Q: The target is bacterial 3-deoxy-D-manno-octulosonate 8-phosphate phosphatase.

Target sequence: MKFPHWRSVHTIVFDFDGIFTDNKVWVDENGKESVRCDRSDGLALDLLRRFTKEKKWNLTCLILSTEKNPVVSSRAKKLQILCVQGNSNKAAYLKSYLAINKYDCGGLVYLGNDLNDLSAIQLAGFSVVPCDAHPLIRQQANVVLPQKGGEGFVREFVEELLCIKKLSIDEIINLF

Starting minibinder: SREEAEEARRFLAENGIDVRYDPAKNELIVELKDPDVRVLEVQILPAEGDSLIGTIIFRDPDGDIVQVDIPLER

Folding the sequences together gives this model.
């Protein structure tokens, strides 16, 4: 399945665990949790932000997580994207978002990896998942990328969406 | 207070967002009138006592994320 042309996309929604992380958690004896994120995803979202400004593309990126752990919002802040946490019904949130903002689902891109992403994947006009996503999720998604979550997956997604291979070196340099 | 709720509604209206609370259904009814504004979150949360607070988060035309809290009457 080909990626949509970027101009047709109004919203990109990311799950957090298994997307920006390798889906592992460090848990200490007091129950404190830590996660590991990929530094290249930060550069990828910076590139995306610069591209949207250059093209005057009205794009919203957000993390939609059922997890309440503050590591999610802390990482989102560093990435400079909105974080919506603690919502147990992802499809209900997205339906309300689309209705209020008068968007159709065709311009909604969703990145997920596990069973609680199924309803969002079915709602979204386009879905992209990492190679280590749950088998059913890989079956239902429009695209399965060869990278694992937290290991270049978001970076590859951005490069595919923006067709980086079709940009000249000068065009890439001028985005930074 | 009623004054705080009215002020919050006026601020939202200045940003192209009309909001009304329906206490019978416990719903915030939101109408977006500015195509350059994007509403990101609408919630009703419990507040002190048995009161409620409505929270609306939106991105304004300059790209800034704004949160508005509206005291709700039961």
């Amino acid at each position: 399945m080909k990626f949509p042309h970027w101009r047709s996309v109004h919203t990109i929604v990311f799950d957090f665990d298994g997307i920006f992380t390798d889906n592992k958690v460090w848990v200490d004896e007091n129950g404190k949790e830590s996660v590991r994120c990929d530094r290249s995803d930060g550069l990828a979202l910076d590139l995306l932000r610069r591209f949207t400004k250059e093209k005057k593309w009205n794009l919203t990126c957000l993390i939609l997580s059922t997890e309440k752990n503050p590591v999610v919002s802390s990482r989102a802040k560093k990435l400079q994207i909105l974080c919506v946490q603690g919502n147990s019904n992802k499809a209900a949130y997205l339906k309300s978002y689309l209705a209020i903002n008068k968007y159709d689902c065709g311009g909604l891109v969703y990145l997920g990896n596990d069973l609680n992403d199924l309803s969002a994947i079915q709602l979204a006009g386009f879905s992209v998942v990492p190679c280590d996503a749950h088998p059913l999720i890989r079956q239902q998604a429009n695209v399965v990328l060869p990278q694992k979550g937290g290991e270049g997956f978001v970076r590859e997604f951005v490069e595919e969406l923006l067709c980086i291979k079709k940009l000249s070196i000068d065009e890439i340099i001028n985005l930074f | 207070s009623r004054e705080e709720a009215e002020e919050a509604r006026r601020f939202l209206a200045e940003n192209g967002i009309d909001v009304r609370y329906d206490p019978a259904k416990n719903e915030l009814i939101v109408e977006l009138k500015d195509p350059d504004v994007r509403v990101l979150e609408v919630q009703i949360l419990p507040a002190e006592g048995d009161s409620l607070i409505g929270t609306i988060i939106f991105r304004d035309p300059d790209g800034d994320i704004v949160q508005v809290d509206i005291p709700l009457e039961r």

A: All structures and changes in binding here are computed, and none has been measured in an experiment.

Q: The first step is Leu32Asn, in the binder's second strand. The leucine packs against the target's Asn101, and its backbone hydrogen-bonds to Lys102. What happens?

A: Predicted affinity rises sharply, and this becomes the parent sequence. Asn32 hydrogen-bonds to the target's Asn101, rests against Ile100 and pairs backbone to backbone with it. The binder's Glu31 also gains packing and a salt bridge with the target's Lys102. A short amide probably suits this polar helix end better than a hydrocarbon does.

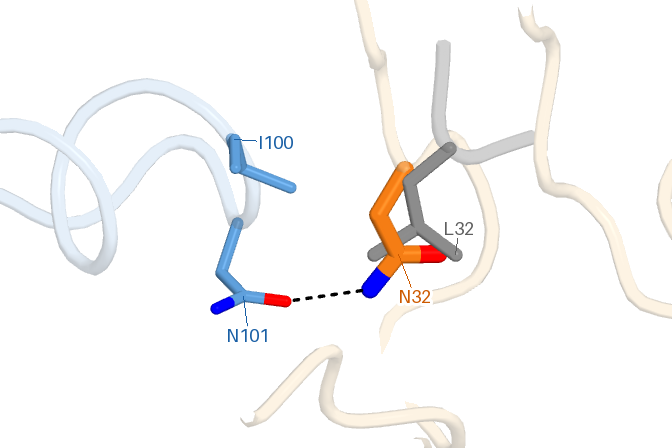
Leu32Asn beside the target's Ile100 and Asn101, with the old side chain gray, the new one orange and target residues blue. Dashes in these pictures mark polar contacts in a single prediction; the text goes by what most predictions agree on, which may be fewer bonds.

Q: Arg38, in the binder's third strand, hydrogen-bonds to the target's His10, Thr11, Asn58, Thr60, Tyr97 and Tyr103, and packs on the last three. What does Arg38Tyr do?

A: Computed binding goes down steeply. The binder has no reliable predicted placement, so new contacts cannot be read. A large, rigid ring may not fit where arginine can bend.

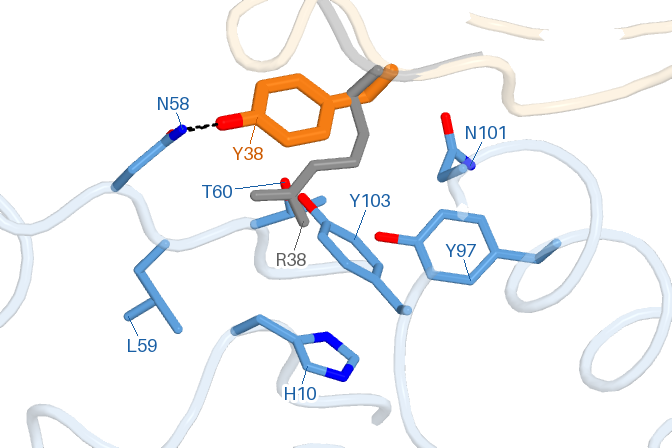
Arg38Tyr with target residues including Asn58, Thr60, Tyr97 and Tyr103.

Q: Farther along that strand, Glu41 lies against the target's Val84. How does Glu41Phe compare?

A: It scores about level with the parent, which stays. Phenylalanine also lies against Val84, suggesting that either side chain can supply this contact.

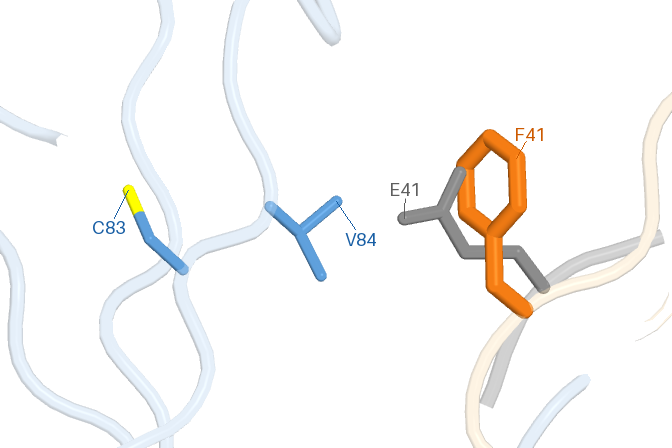
Glu41Phe near the target's Cys83 and Val84.

Q: The binder's Asn32 engages the target's Ile100 and Asn101. What about Asn32Arg?

A: Predicted affinity falls a long way. Arginine keeps the backbone pairing with Ile100 but stops packing on it, instead lying against Asn101 and bonding to its backbone. The long side chain seems unable to reproduce asparagine's close fit.

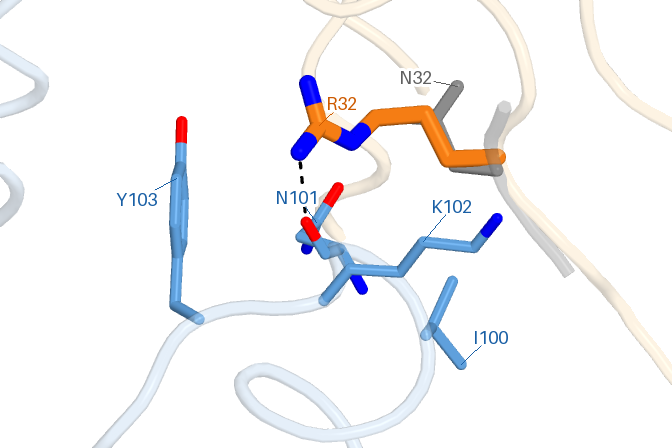
Asn32Arg beside the target's Ile100, Asn101, Lys102 and Tyr103.

Q: And Asn32Thr, replacing that same link to Ile100 and Asn101 with a smaller polar residue?

A: It scores far below the parent. Threonine bonds to the target's Ile100 backbone, and its own backbone to Lys102, but the Asn101 bond disappears. The binder's Glu31 stops packing on Lys102, and its Arg38 loses the bond to Asn58. Apparently polarity is not enough, and the amide's reach and shape matter.

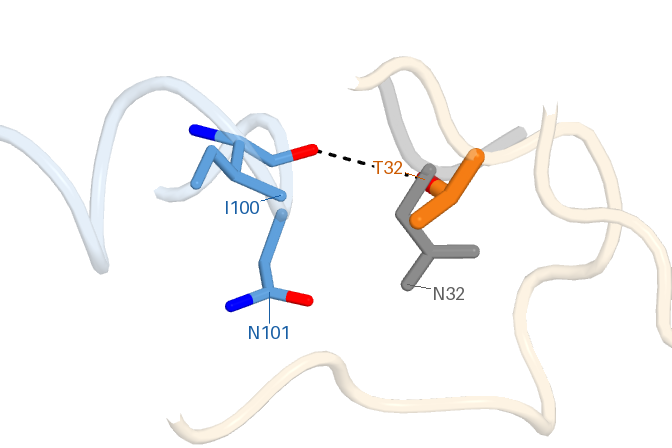
Asn32Thr next to the target's Ile100 and Asn101.

Q: Next door, the binder's Glu31 packs on the target's Lys102 and forms a salt bridge with it. What follows from Glu31Trp?

A: There is a large drop in computed binding. Tryptophan only grazes the target's Ile100 and gives up Lys102, probably because a neutral ring cannot replace the charge pairing.

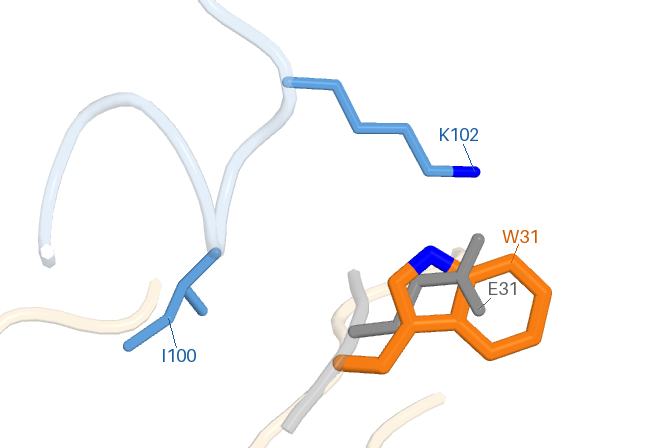
Glu31Trp with the target's Ile100 and Lys102.

Q: Asp36, in a binder loop, just brushes the target's Asn58. Does Asp36His change anything?

A: Predicted affinity holds about steady, and the parent is kept. Histidine makes no lasting contact, so the original touch likely contributes little.

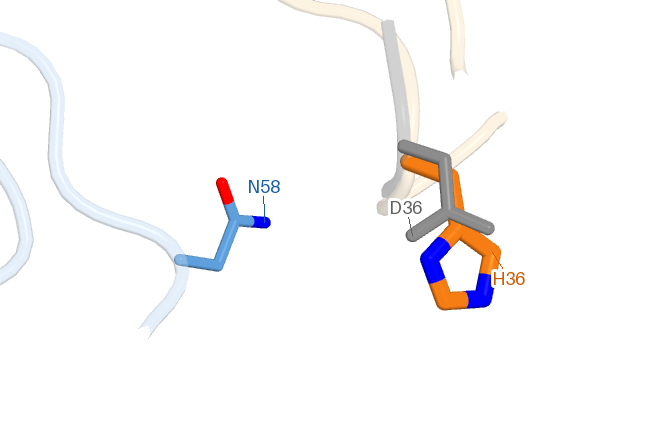
Asp36His near the target's Asn58.

Q: In the binder's third strand, Val39 packs on the target's Ile100, and its backbone bonds to Asn101. How does Val39Leu fare?

A: Computed binding goes down heavily, and the complex has no dependable predicted arrangement. Valine branches close to the backbone and favors strands, while leucine reaches farther and might crowd the target's helix, though no contacts confirm this.

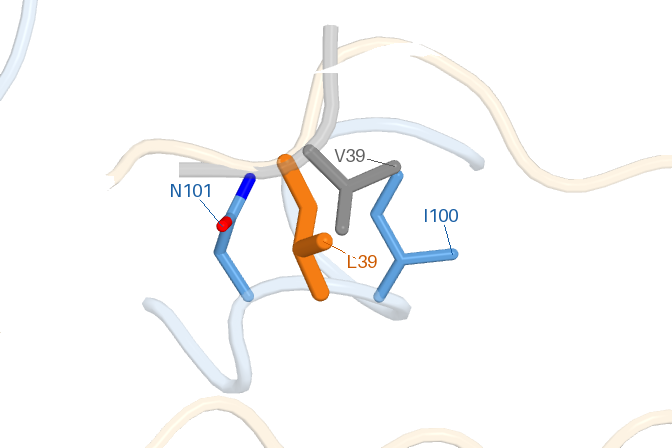
Val39Leu beside the target's Ile100 and Asn101.

Q: Arg59, in the binder's fourth strand, only skims the target's Leu59 and Thr60 in the parent sequence. What does Arg59Trp bring?

A: It scores below the parent. Tryptophan packs on the target's Thr60 and Leu82, but the binder's Arg38 loses its bonds to Thr11 and the backbones of His10 and Asn58. The ring may gain its packing by disturbing a neighbor.

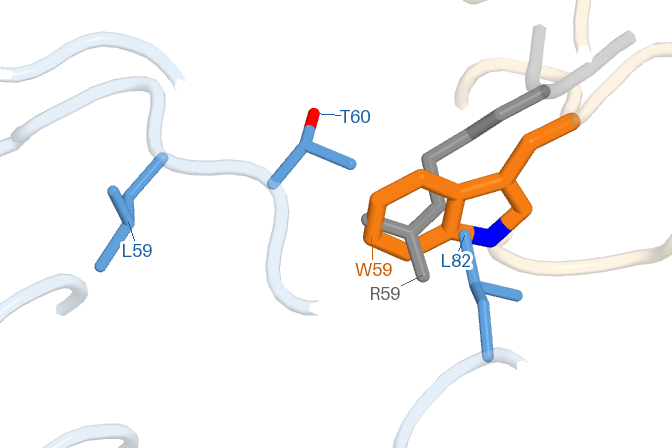
Arg59Trp with the target's Leu59, Thr60 and Leu82.

Q: Val42, in the binder's third strand, lightly touches the target's Ile100. What about Val42Gly?

A: Predicted affinity falls. Glycine has no stable target contact, but so faint a loss hardly explains the result. Its flexibility may loosen the strand carrying much of the interface.

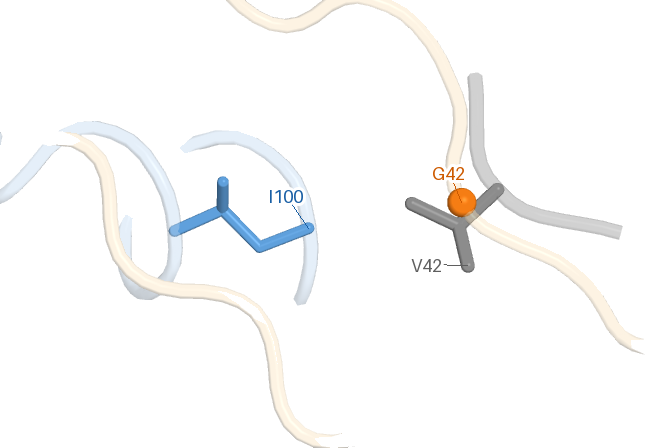
Val42Gly near the target's Ile100.

Q: Back at the binder's Glu31, partner of the target's Lys102, what is the effect of Glu31Pro?

A: The mutation scores well below the parent. The binder sits differently, with proline making no consistent contact. Like tryptophan, it cannot form the salt bridge, and lacking a backbone NH, it may also distort the strand.

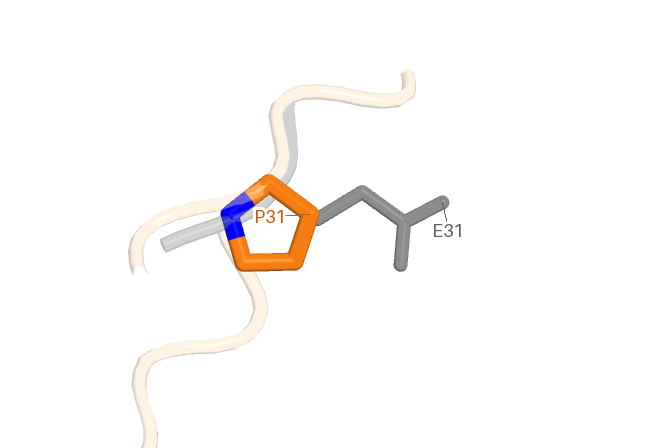
Glu31Pro, with the old binder laid onto the new pose and no target residue close enough to draw.

Q: The binder's Arg38 has its hydrogen-bond network and packs on the target's Thr60, Tyr97 and Tyr103. Where does Arg38Val lead?

A: Computed binding goes up substantially, making this the new parent sequence. Valine simply packs on the target's Tyr97, and the network is gone. Arginine's bonds may not repay the cost of pinning down a long, charged side chain and stripping its water. A compact, strand-favoring residue avoids that cost, and also the bulk of tyrosine.

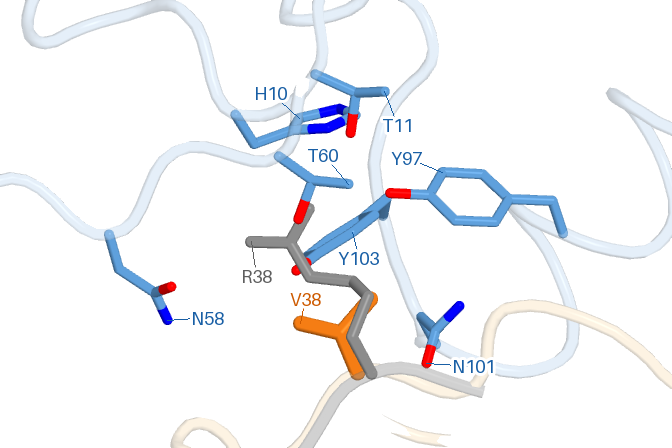
Arg38Val with target residues including Thr60, Tyr97 and Tyr103.

Q: Lys33, in a binder loop, makes glancing contact with the target's Lys102. How does Lys33Phe do?

A: Predicted affinity is essentially unchanged, so the mutation is not carried forward. The ring packs on Lys102, but that extra contact seems to add little.

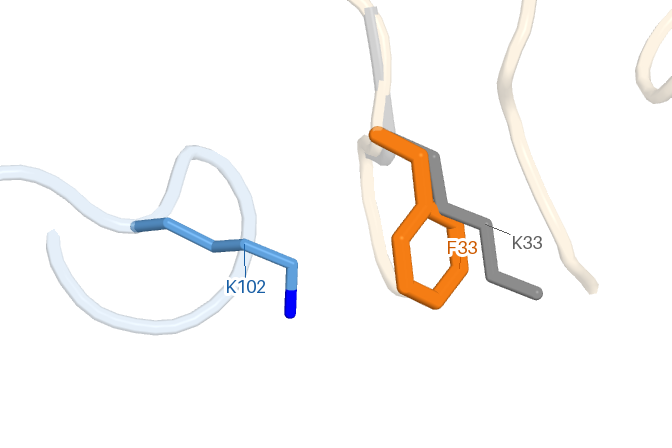
Lys33Phe beside the target's Lys102.

Q: Glu48, in the binder's third strand, has no persistent contact with the target. And Glu48Asp?

A: It scores much the same as the parent, which is retained. Aspartate also stays clear of the target and keeps the charge, so little change is expected.

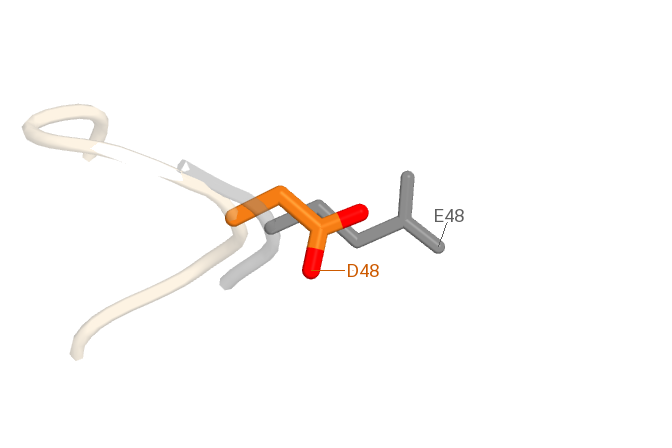
Glu48Asp, with no target residue near enough to draw.

Q: The binder's Val38 rests on the target's Tyr97. What comes of Val38Met?

A: Predicted affinity falls markedly. Methionine packs on the target's Tyr97, Asn101 and Tyr103, yet the binder's Pro35 loses its backbone hydrogen bond to Asn58. Taken with arginine and tyrosine, this suggests that longer side chains here hinder close seating, even when they touch more of the target.

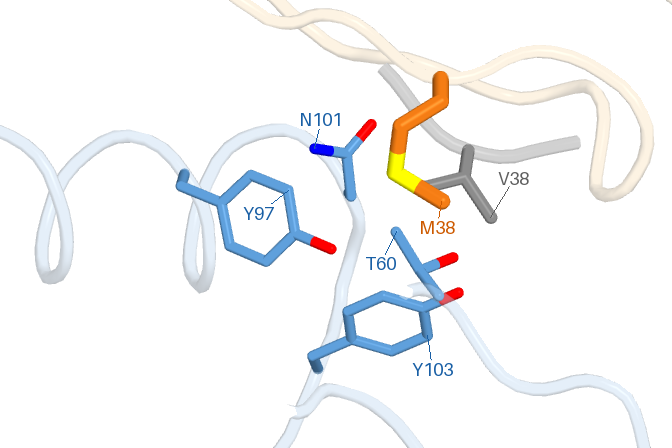
Val38Met among the target's Thr60, Tyr97, Asn101 and Tyr103.

Q: Which design comes out best?

A: The one carrying Leu32Asn and Arg38Val. It scores far above the starting design, and its interface is predicted with confidence.

Final minibinder: SREEAEEARRFLAENGIDVRYDPAKNELIVENKDPDVVVLEVQILPAEGDSLIGTIIFRDPDGDIVQVDIPLER

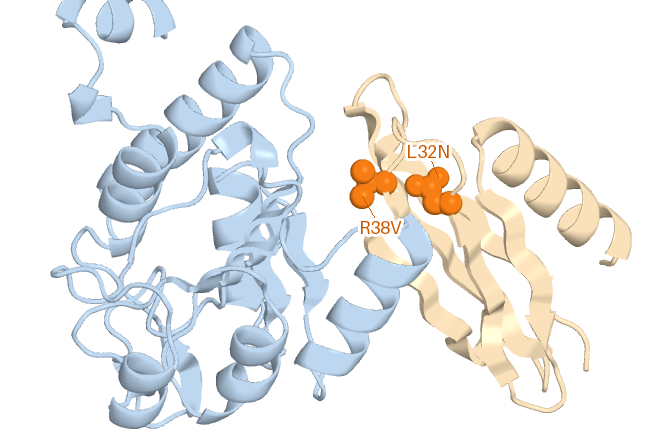
The final complex, with the target pale blue, the binder pale orange and the Leu32Asn and Arg38Val side chains as orange spheres.

Q: What does this target want from a binder?

A: The predictions favor a close fit of the binder's second and third strands against the target's surface from Tyr93 to Lys102. On the binder, that means glutamate at 31 to pair with the target's Lys102, asparagine at 32 for Ile100 and Asn101, and compact valines at 38 and 39 against Tyr97 and Ile100 respectively.

Around these, the binder's Val30 packs on the target's Ile100, Leu40 and Ile65 on Leu82, and Glu41 on Val84. The backbones of the binder's Pro35, Val39 and Leu40 bond to the target's Asn58, Asn101 and Tyr93 respectively, and in the final complex its Arg59 bonds to Asn58 and Thr60. Binder positions 33, 36, 41 and 48 tolerate the mutations tried.

The predictions argue against larger side chains at binder positions 38 and 39, losing the amide at 32 or the acid at 31, tryptophan at 59 and glycine at 42. On this surface, they favor a snug fit over additional contacts.